The target is glutamine amidotransferase-like class 1 domain-containing protein 1, from Bilateria, and the sequence used here may represent one domain of it.

Target sequence: MASRGSCLVVISSAVEGVSAGPFMQACTLVNQSFAIQLASPSGRQAEYVNQDDNNRRWFNEFRSKASSTPISLDTVDVNRYSAILIPPCPGAIHDLVSNKDLAQIIAHFMKKKKPICAIGHGVAGLCCARGDDGKTWELDGFSLTAPSLFEVGRLPEFSSMPIVLEDFVKDHGGKYTASEPDCNHVVIDRHVITGQNTQSTVTAVQNLILMCSNISSGGSGATGGSISSGGSSGSGGGSQKHLRPSSMGLNLTILGY

The binding site has two parts. On a largely helical patch, the target's hydrophobic Leu149, Phe150 and Phe158 lie beside the acidic Glu166, Asp167 and Asp171. A target strand, Met248 to Ile254, offers its backbone for hydrogen bonding.

Starting binder sequence: MKKFKFPEYFLRVRDKEVFYQIAFYLLQKALNSDDPDIEYTLTVSYDEDDDTWYIDVKRRKRR

This 63-residue minibinder covers the helical patch with its helix and first strand, while its second strand pairs with the target strand. All structures and binding effects described here are predicted by a model, and none is an experimental observation. Each variant is made from, and compared with, the best design so far, called the parent sequence. Residues numbered up to 63 below are the binder's, and higher numbers are the target's.

## Variant 1

In p.Pro7Tyr/p.Phe10Thr/p.Tyr40Phe/p.Asp56Phe, the mutations span a loop and all three strands. Pro7 rests on target Lys170, Phe10 lies against His242, Tyr40 pairs with the Ile254 backbone, and Asp56 grazes Lys241 and His242.

Predicted binding is essentially unchanged, and the parent sequence stays. Thr10 only skims Gln240 and Phe56 has no lasting contact, but Tyr7 and Phe40 keep the original partners, which may explain the tolerance.

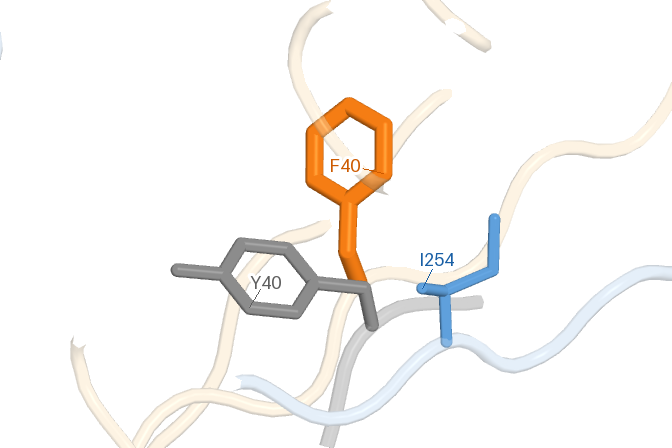
The p.Tyr40Phe site beside target Ile254, with the old side chain gray, the new one orange and target residues blue. The close-ups each come from a single predicted structure, whose polar contacts are dashed; only those that persist from model to model count as bonds in the text.

## Variant 2

The pair p.Leu42Met/p.Ser45His alters the second strand, where Leu42 pairs with the backbone of target Leu252 and Ser45 brushes Leu243, Met248 and Gly249.

It is predicted to be tolerated, without gain, and is not kept. Met42 preserves the pairing. His45 settles against Leu243 as binder Thr43 leaves it, so gains and losses may cancel.

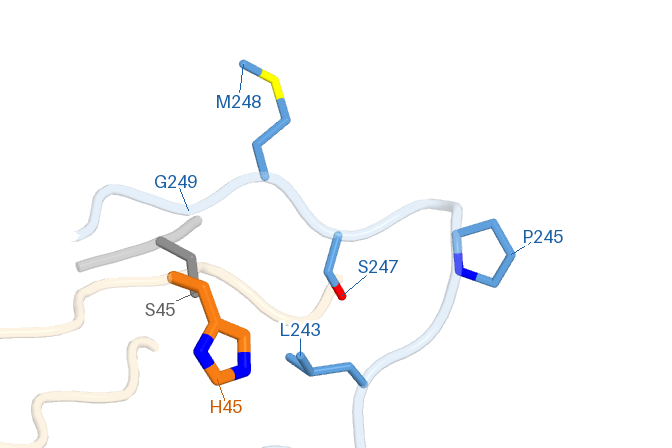
The p.Ser45His site with target Leu243, Met248 and Gly249.

## Variant 3

With p.Val18Asn/p.Ile38Gln, two hydrophobic side chains become amides. Val18, in the helix, sits against target Phe150 and Arg154, while Ile38, in the second strand, pairs with the Gly256 backbone.

This variant is predicted to bind worse and is dropped. The model cannot place it reliably. Burying a polar amide against Phe150 could be costly, although either mutation may be responsible.

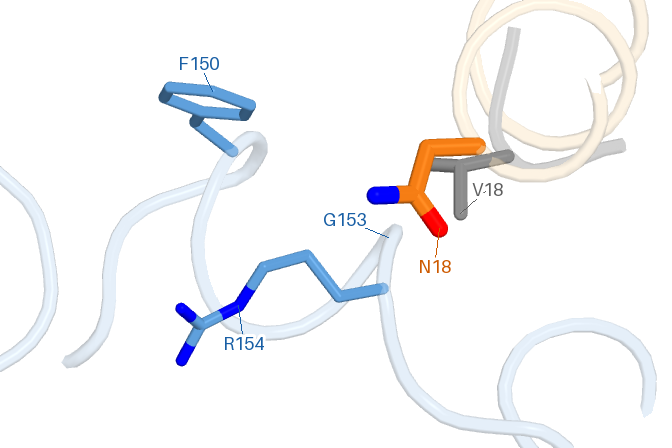
The p.Val18Asn mutation near target Phe150, Gly153 and Arg154.

## Variant 4

The mutation p.Gln21Asn shortens a helix side chain that hydrogen-bonds to the backbone of target Gly153 and leans on Phe158.

Predicted binding is about the same, so Gln21 stays. Asn21 keeps both interactions, suggesting that the shorter amide still reaches, though binder Pro36 and Tyr46 lose contacts elsewhere.

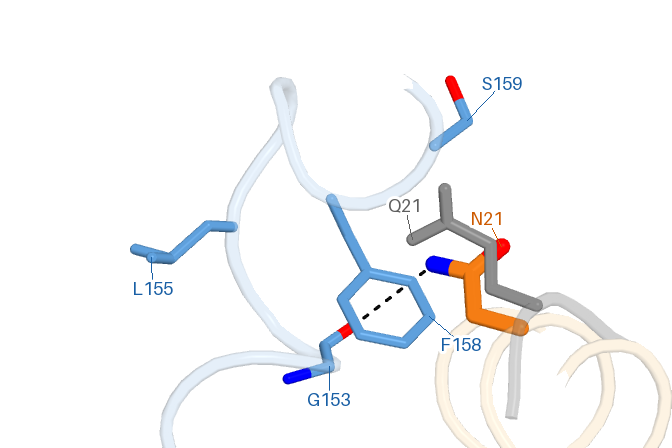
The p.Gln21Asn site with target Gly153, Leu155 and Phe158.

## Variant 5

In p.Val44Gln, the residue replaced lies in the second strand and pairs with the backbone of target Leu250.

The change is predicted to destabilize the complex and is discarded. No dependable binding geometry emerges. Glutamine has the same backbone groups, so the likely loss is valine's hydrophobic, beta-branched side chain, a shape that favors strands.

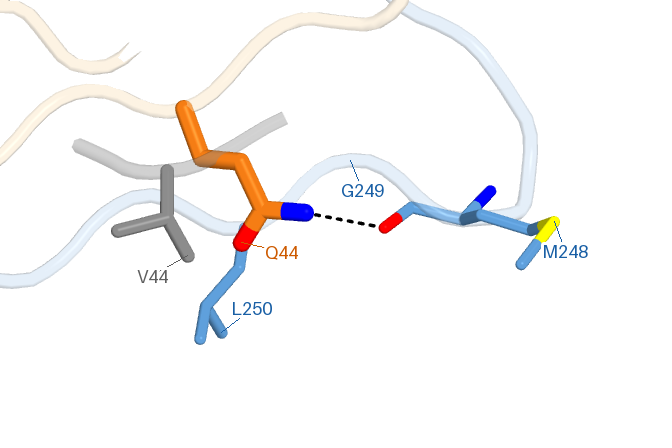
The p.Val44Gln mutation beside target Met248, Gly249 and Leu250.

## Variant 6

The loop mutation p.Pro36Ile replaces a proline lying against target Tyr257.

Predicted binding is effectively unchanged, and the parent sequence stands. Ile36 meets the same tyrosine, so this contact seems not to need proline's ring.

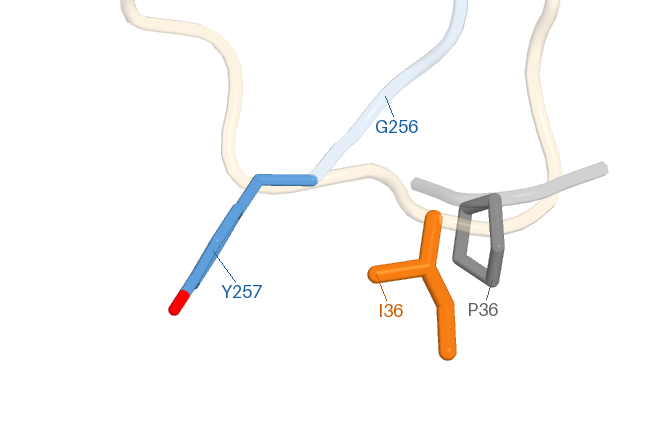
The p.Pro36Ile site with target Gly256 and Tyr257.

## Variant 7

The set p.Tyr25Arg/p.Leu26Trp/p.Pro36Ala/p.Tyr40Trp includes two helix positions. Tyr25 nestles among target Leu149, Phe158, Val164 and Asp167, hydrogen-bonding to the last, and Leu26 touches Leu149. Pro36 meets Tyr257, and Tyr40 pairs with Ile254.

Predicted binding is greatly reduced, and the set is rejected. The binder's placement becomes uncertain. Plausibly, arginine brings charge into a mostly hydrophobic pocket while tryptophan crowds Leu149, but no mutation is tested alone.

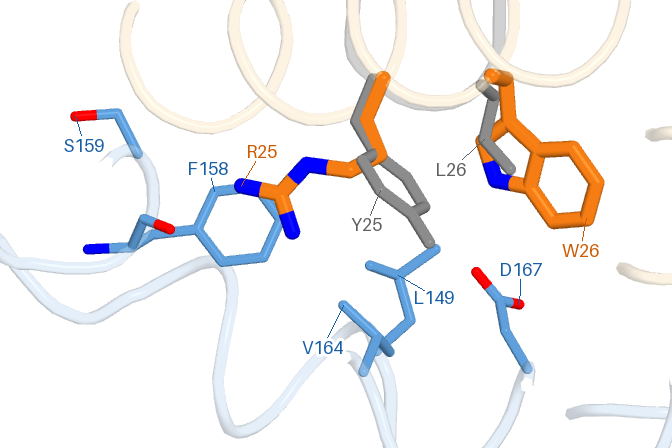
The p.Tyr25Arg/p.Leu26Trp mutations laid onto the earlier design's pose, near target Leu149, Phe158, Val164 and Asp167.

## Variant 8

On the first strand, p.Tyr9His replaces a ring that contacts target Leu149 and Glu166 and hydrogen-bonds to Asp167.

The modelled interface improves, and this variant becomes the parent sequence. His9 retains those interactions, while binder Phe4 now reaches Asp171 and His172, and Leu11 reaches Leu149. The smaller polar ring may suit the acidic surroundings and let its neighbors settle closer.

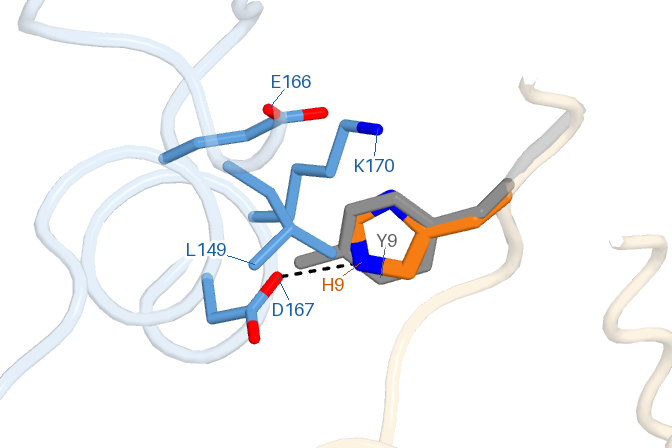
The p.Tyr9His site among target Leu149, Glu166, Asp167 and Lys170.

## Variant 9

Next comes p.Val18Thr/p.Lys29Arg/p.Ile38Tyr/p.Lys58Arg. In the helix, Val18 touches target Arg154 and Lys29 forms a salt bridge with Asp171. Ile38 pairs with Gly256, and Lys58, in the third strand, has no persistent partner.

The combination is predicted to be advantageous, and all four mutations are carried forward. Arg29 bridges both Asp167 and Asp171, and Thr18 contacts Phe150 and Arg154. Tyr38 merely grazes Gly256, and Arg58 remains unengaged. Arginine's broad charged group, able to span neighboring carboxylates, offers a plausible explanation, though its effect is not isolated.

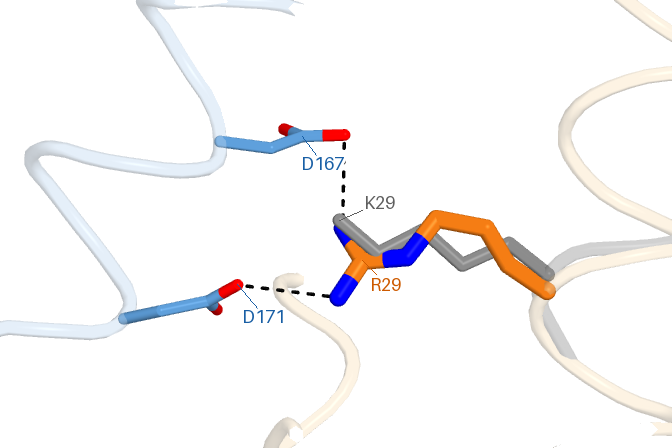
The p.Lys29Arg mutation with target Asp167 and Asp171.

## Variant 10

In p.Phe10Ala/p.Gln21Asn/p.Ser33Ile/p.Leu42Lys, the original Phe10 touches target His242, and Gln21 contacts Phe158 and hydrogen-bonds to the Gly153 and Leu155 backbones. Loop residue Ser33 skims Gly256 and Tyr257, while Leu42 pairs with Leu252.

The variant is predicted to bind far worse and is set aside. Its position on the target is unresolved. Since Asn21 is tolerated alone, suspicion falls on the others, perhaps the charged Lys42 beside a hydrophobic target strand.

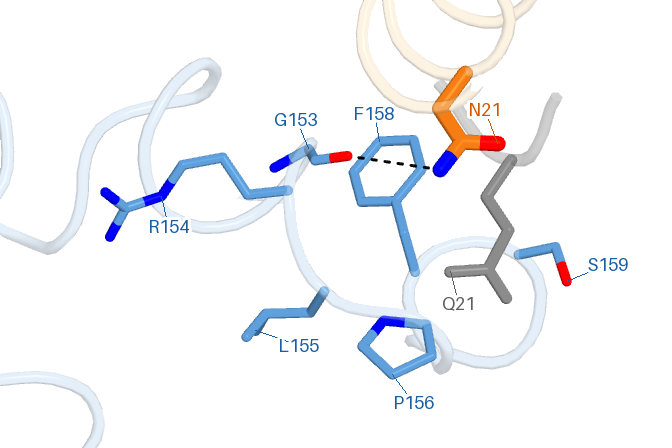
The p.Gln21Asn mutation near target Gly153, Leu155 and Phe158.

## Variant 11

The pair p.Ile22Leu/p.Val44Thr involves both parts of the site. Helix residue Ile22 fits against target Leu149, Phe150 and Gly153, and Val44 here lightly touches Gly249 and Leu250.

The modelled interface deteriorates sharply, so neither mutation is kept. Leu22 loses Phe150, and binder His9 and Leu11 lose their packing on Glu166 and Leu149, respectively, although Thr44 hydrogen-bonds to the Leu250 backbone. Altered branching at position 22 may spoil the fit, or position 44 may disfavor polarity, as glutamine also suggests.

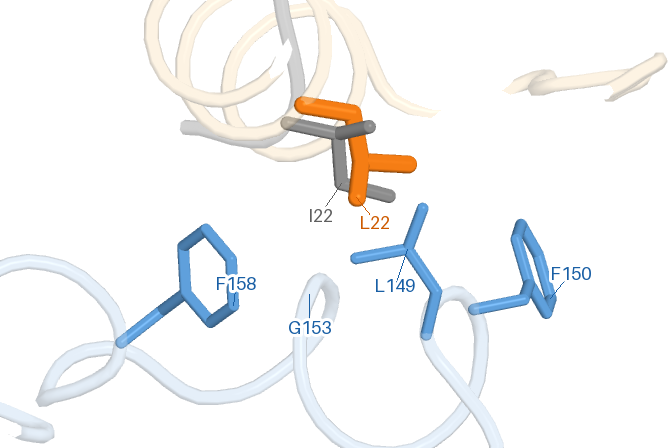
The p.Ile22Leu site with target Leu149, Phe150 and Gly153.

## Variant 12

With p.Leu11Phe, an aromatic ring replaces a first-strand leucine that rests on target Leu149.

Predicted binding is reduced, and Leu11 stays. Phe11 touches both Leu149 and Phe150, while binder Pro7 loses Asp167. The contacts do not clearly explain the decline, though the larger ring may fit awkwardly.

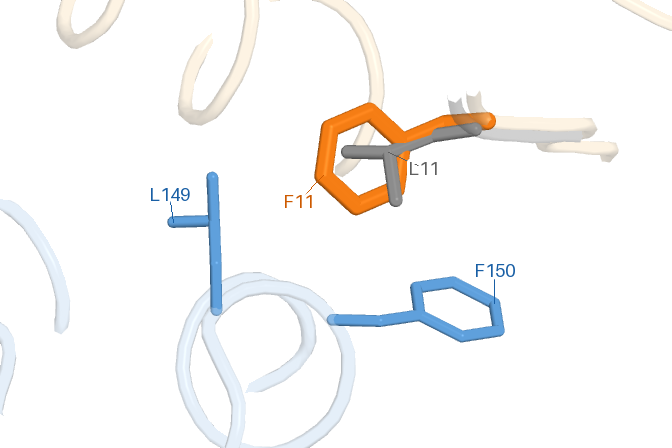
The p.Leu11Phe mutation beside target Leu149 and Phe150.

## Variant 13

The mutations are p.Phe10Lys/p.Gln21Ile/p.Ser45Lys/p.Tyr46Ile. Beforehand, Phe10 meets target His242 and Gln21 bonds to the Gly153 and Leu155 backbones. In the second strand, Ser45 brushes Pro245 and Tyr46 brushes Met248.

Together they are predicted to be severely damaging and are discarded. The binder shifts, Lys10 finds no stable partner, and Ile46 engages Met248. Ile21 still touches Phe158, but its side chain cannot hydrogen-bond, which may account for part of the loss.

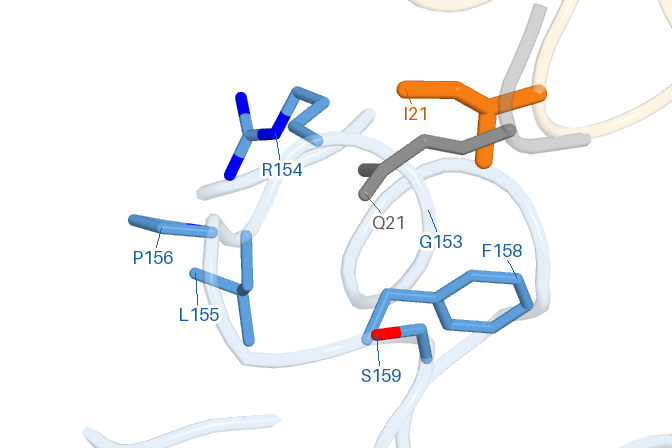
The p.Gln21Ile site with target Gly153, Leu155 and Phe158.

## Variant 14

The set p.His9Tyr/p.Arg12Glu/p.Gln21Asn/p.Ala30Met alters the first strand and helix. His9 contacts target Leu149, Glu166 and Asp167, Arg12 bonds to the Gln240 backbone, Gln21 bonds to Gly153 and Leu155, and Ala30 touches Ile254.

It is predicted to destabilize the complex greatly and is not adopted. Glu12 loses the Gln240 bond, and Met30 extends to Gly256. The binder moves, with Tyr40 now pairing with Gly256 and Leu42 with Ile254, which suggests a slipped strand alignment. Undoing the favorable histidine may add to the cost.

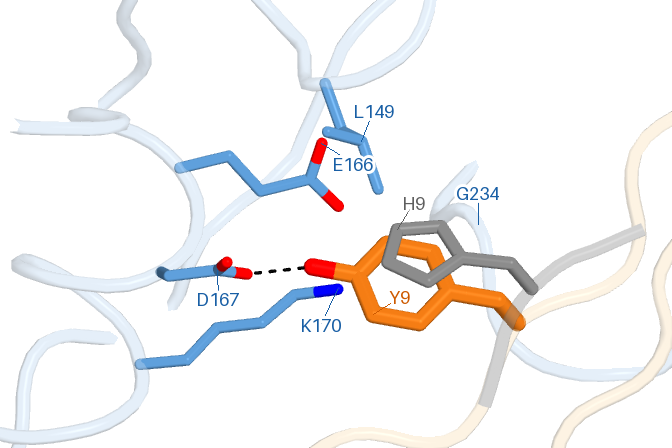
The p.His9Tyr mutation among target Leu149, Glu166 and Asp167.

## Variant 15

Two arginines are replaced in p.Arg29Tyr/p.Arg62His. Arg29 forms salt bridges with target Asp167 and Asp171, and Arg62, in the terminal loop, bonds to the Gly256 backbone.

The variant is predicted to bind much worse, leaving the parent sequence in place. No trustworthy arrangement is found. Removing positive charge opposite the aspartates is a likely cause, although position 62 may contribute.

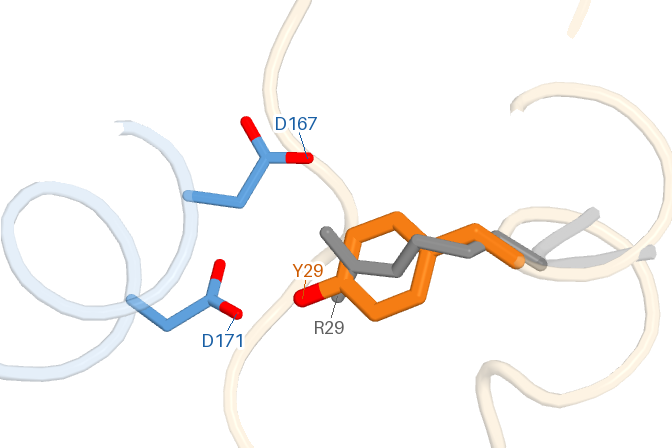
The p.Arg29Tyr mutation laid onto the earlier design's pose, with target Asp167 and Asp171.

## Variant 16

Here p.Gln21Asn is made alone in the current parent sequence, where Gln21 bonds to the target's Gly153 and Leu155 backbones and touches Phe158.

It is predicted to be tolerated but brings no advantage, and Gln21 remains. Asn21 keeps these interactions, supporting the inference that the other mutations drive the losses in variants 10 and 14.

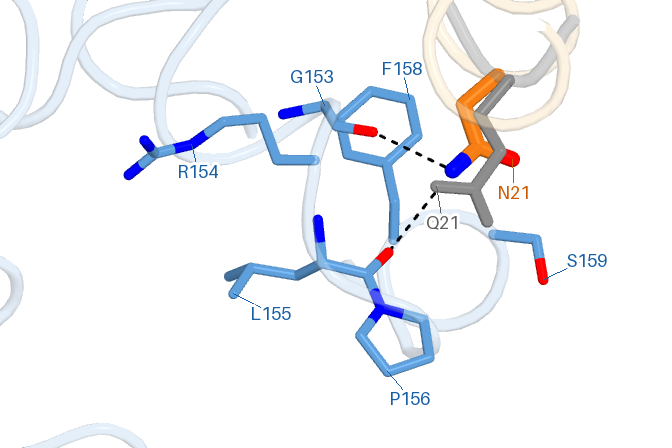
The p.Gln21Asn site alongside target Gly153, Leu155 and Phe158.

## Variant 17

In p.Leu11Ile/p.Gln21Val/p.Leu26Ile/p.Leu42Glu, the outgoing Leu11 and Leu26 both contact target Leu149. Gln21 bonds to Gly153 and Leu155, and Leu42 pairs with Leu252.

Predicted binding falls steeply, and the variant is dropped. Without a reliable model of the complex, the causes are tentative: valine lacks an amide, isoleucines reshape the packing around Leu149, and glutamate puts charge beside the hydrophobic strand.

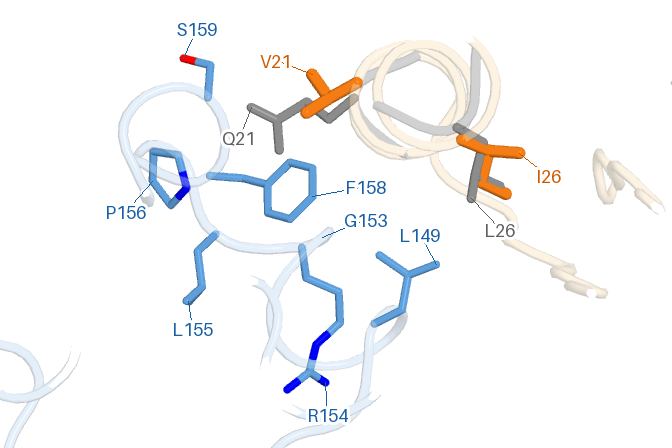
The p.Gln21Val/p.Leu26Ile mutations laid onto the earlier design's pose, near target Leu149, Gly153 and Phe158.

## Variant 18

The pair p.Lys5Pro/p.Asp50Lys changes two loops. Lys5 makes only glancing contact with target Asp171, and Asp50 has no consistent partner.

The mutations are predicted to stabilize the complex, and both are kept. Neither new residue steadily touches the target, but binder Phe4 gains packing on Gly173, Glu48 on Ser247 and Arg62 on Gly256. The benefit is probably indirect, perhaps through a stiffer loop or altered overall charge.

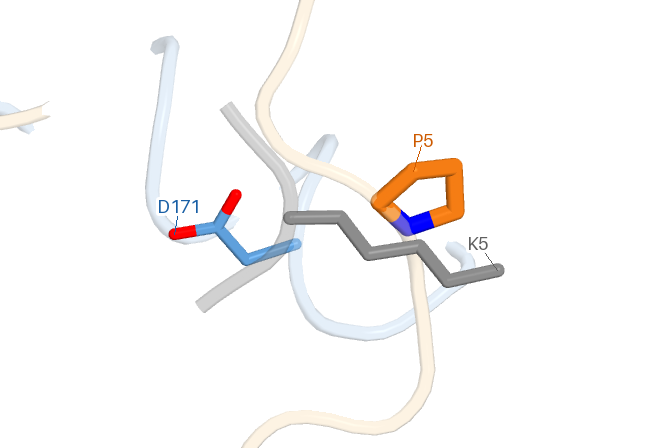
The p.Lys5Pro site near target Asp171.

## The resulting design

Variant 18 is the best design overall. It carries p.Lys5Pro/p.Tyr9His/p.Val18Thr/p.Lys29Arg/p.Ile38Tyr/p.Asp50Lys/p.Lys58Arg, has a confidently modelled interface, and is predicted to bind far better than the starting binder.

Final binder sequence: MKKFPFPEHFLRVRDKETFYQIAFYLLQRALNSDDPDYEYTLTVSYDEDKDTWYIDVRRRKRR

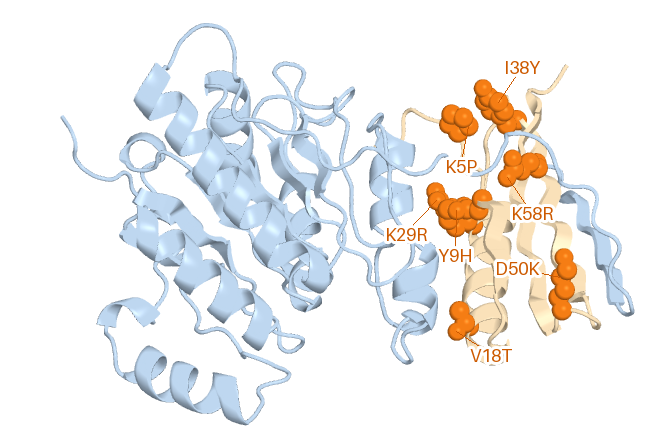
The whole final complex, with the target pale blue, the binder pale orange and side chains that differ from the start as orange spheres.

## What this target wants from a binder

On the helical patch, the predictions favor closely fitted hydrophobic side chains around target Leu149, supplied by binder Leu11, Ile22, Tyr25 and Leu26. Position 21 suits an amide, glutamine or asparagine, that can bond to the target backbone. Facing the acidic residues, histidine is preferred to tyrosine at position 9, and arginine appears well suited to position 29, though that evidence comes from combined mutations.

Along the target strand, the predictions favor backbone pairing through binder positions 40, 42 and 44, with an aromatic residue at 40, leucine or methionine at 42, and valine at 44. Loop positions appear more permissive and may help indirectly.

Single mutations argue against phenylalanine at 11 and glutamine at 44. Combined mutations suggest also avoiding charge at 25 or 42, altered branching at 22, a nonpolar residue at 21, and loss of positive charge at 29.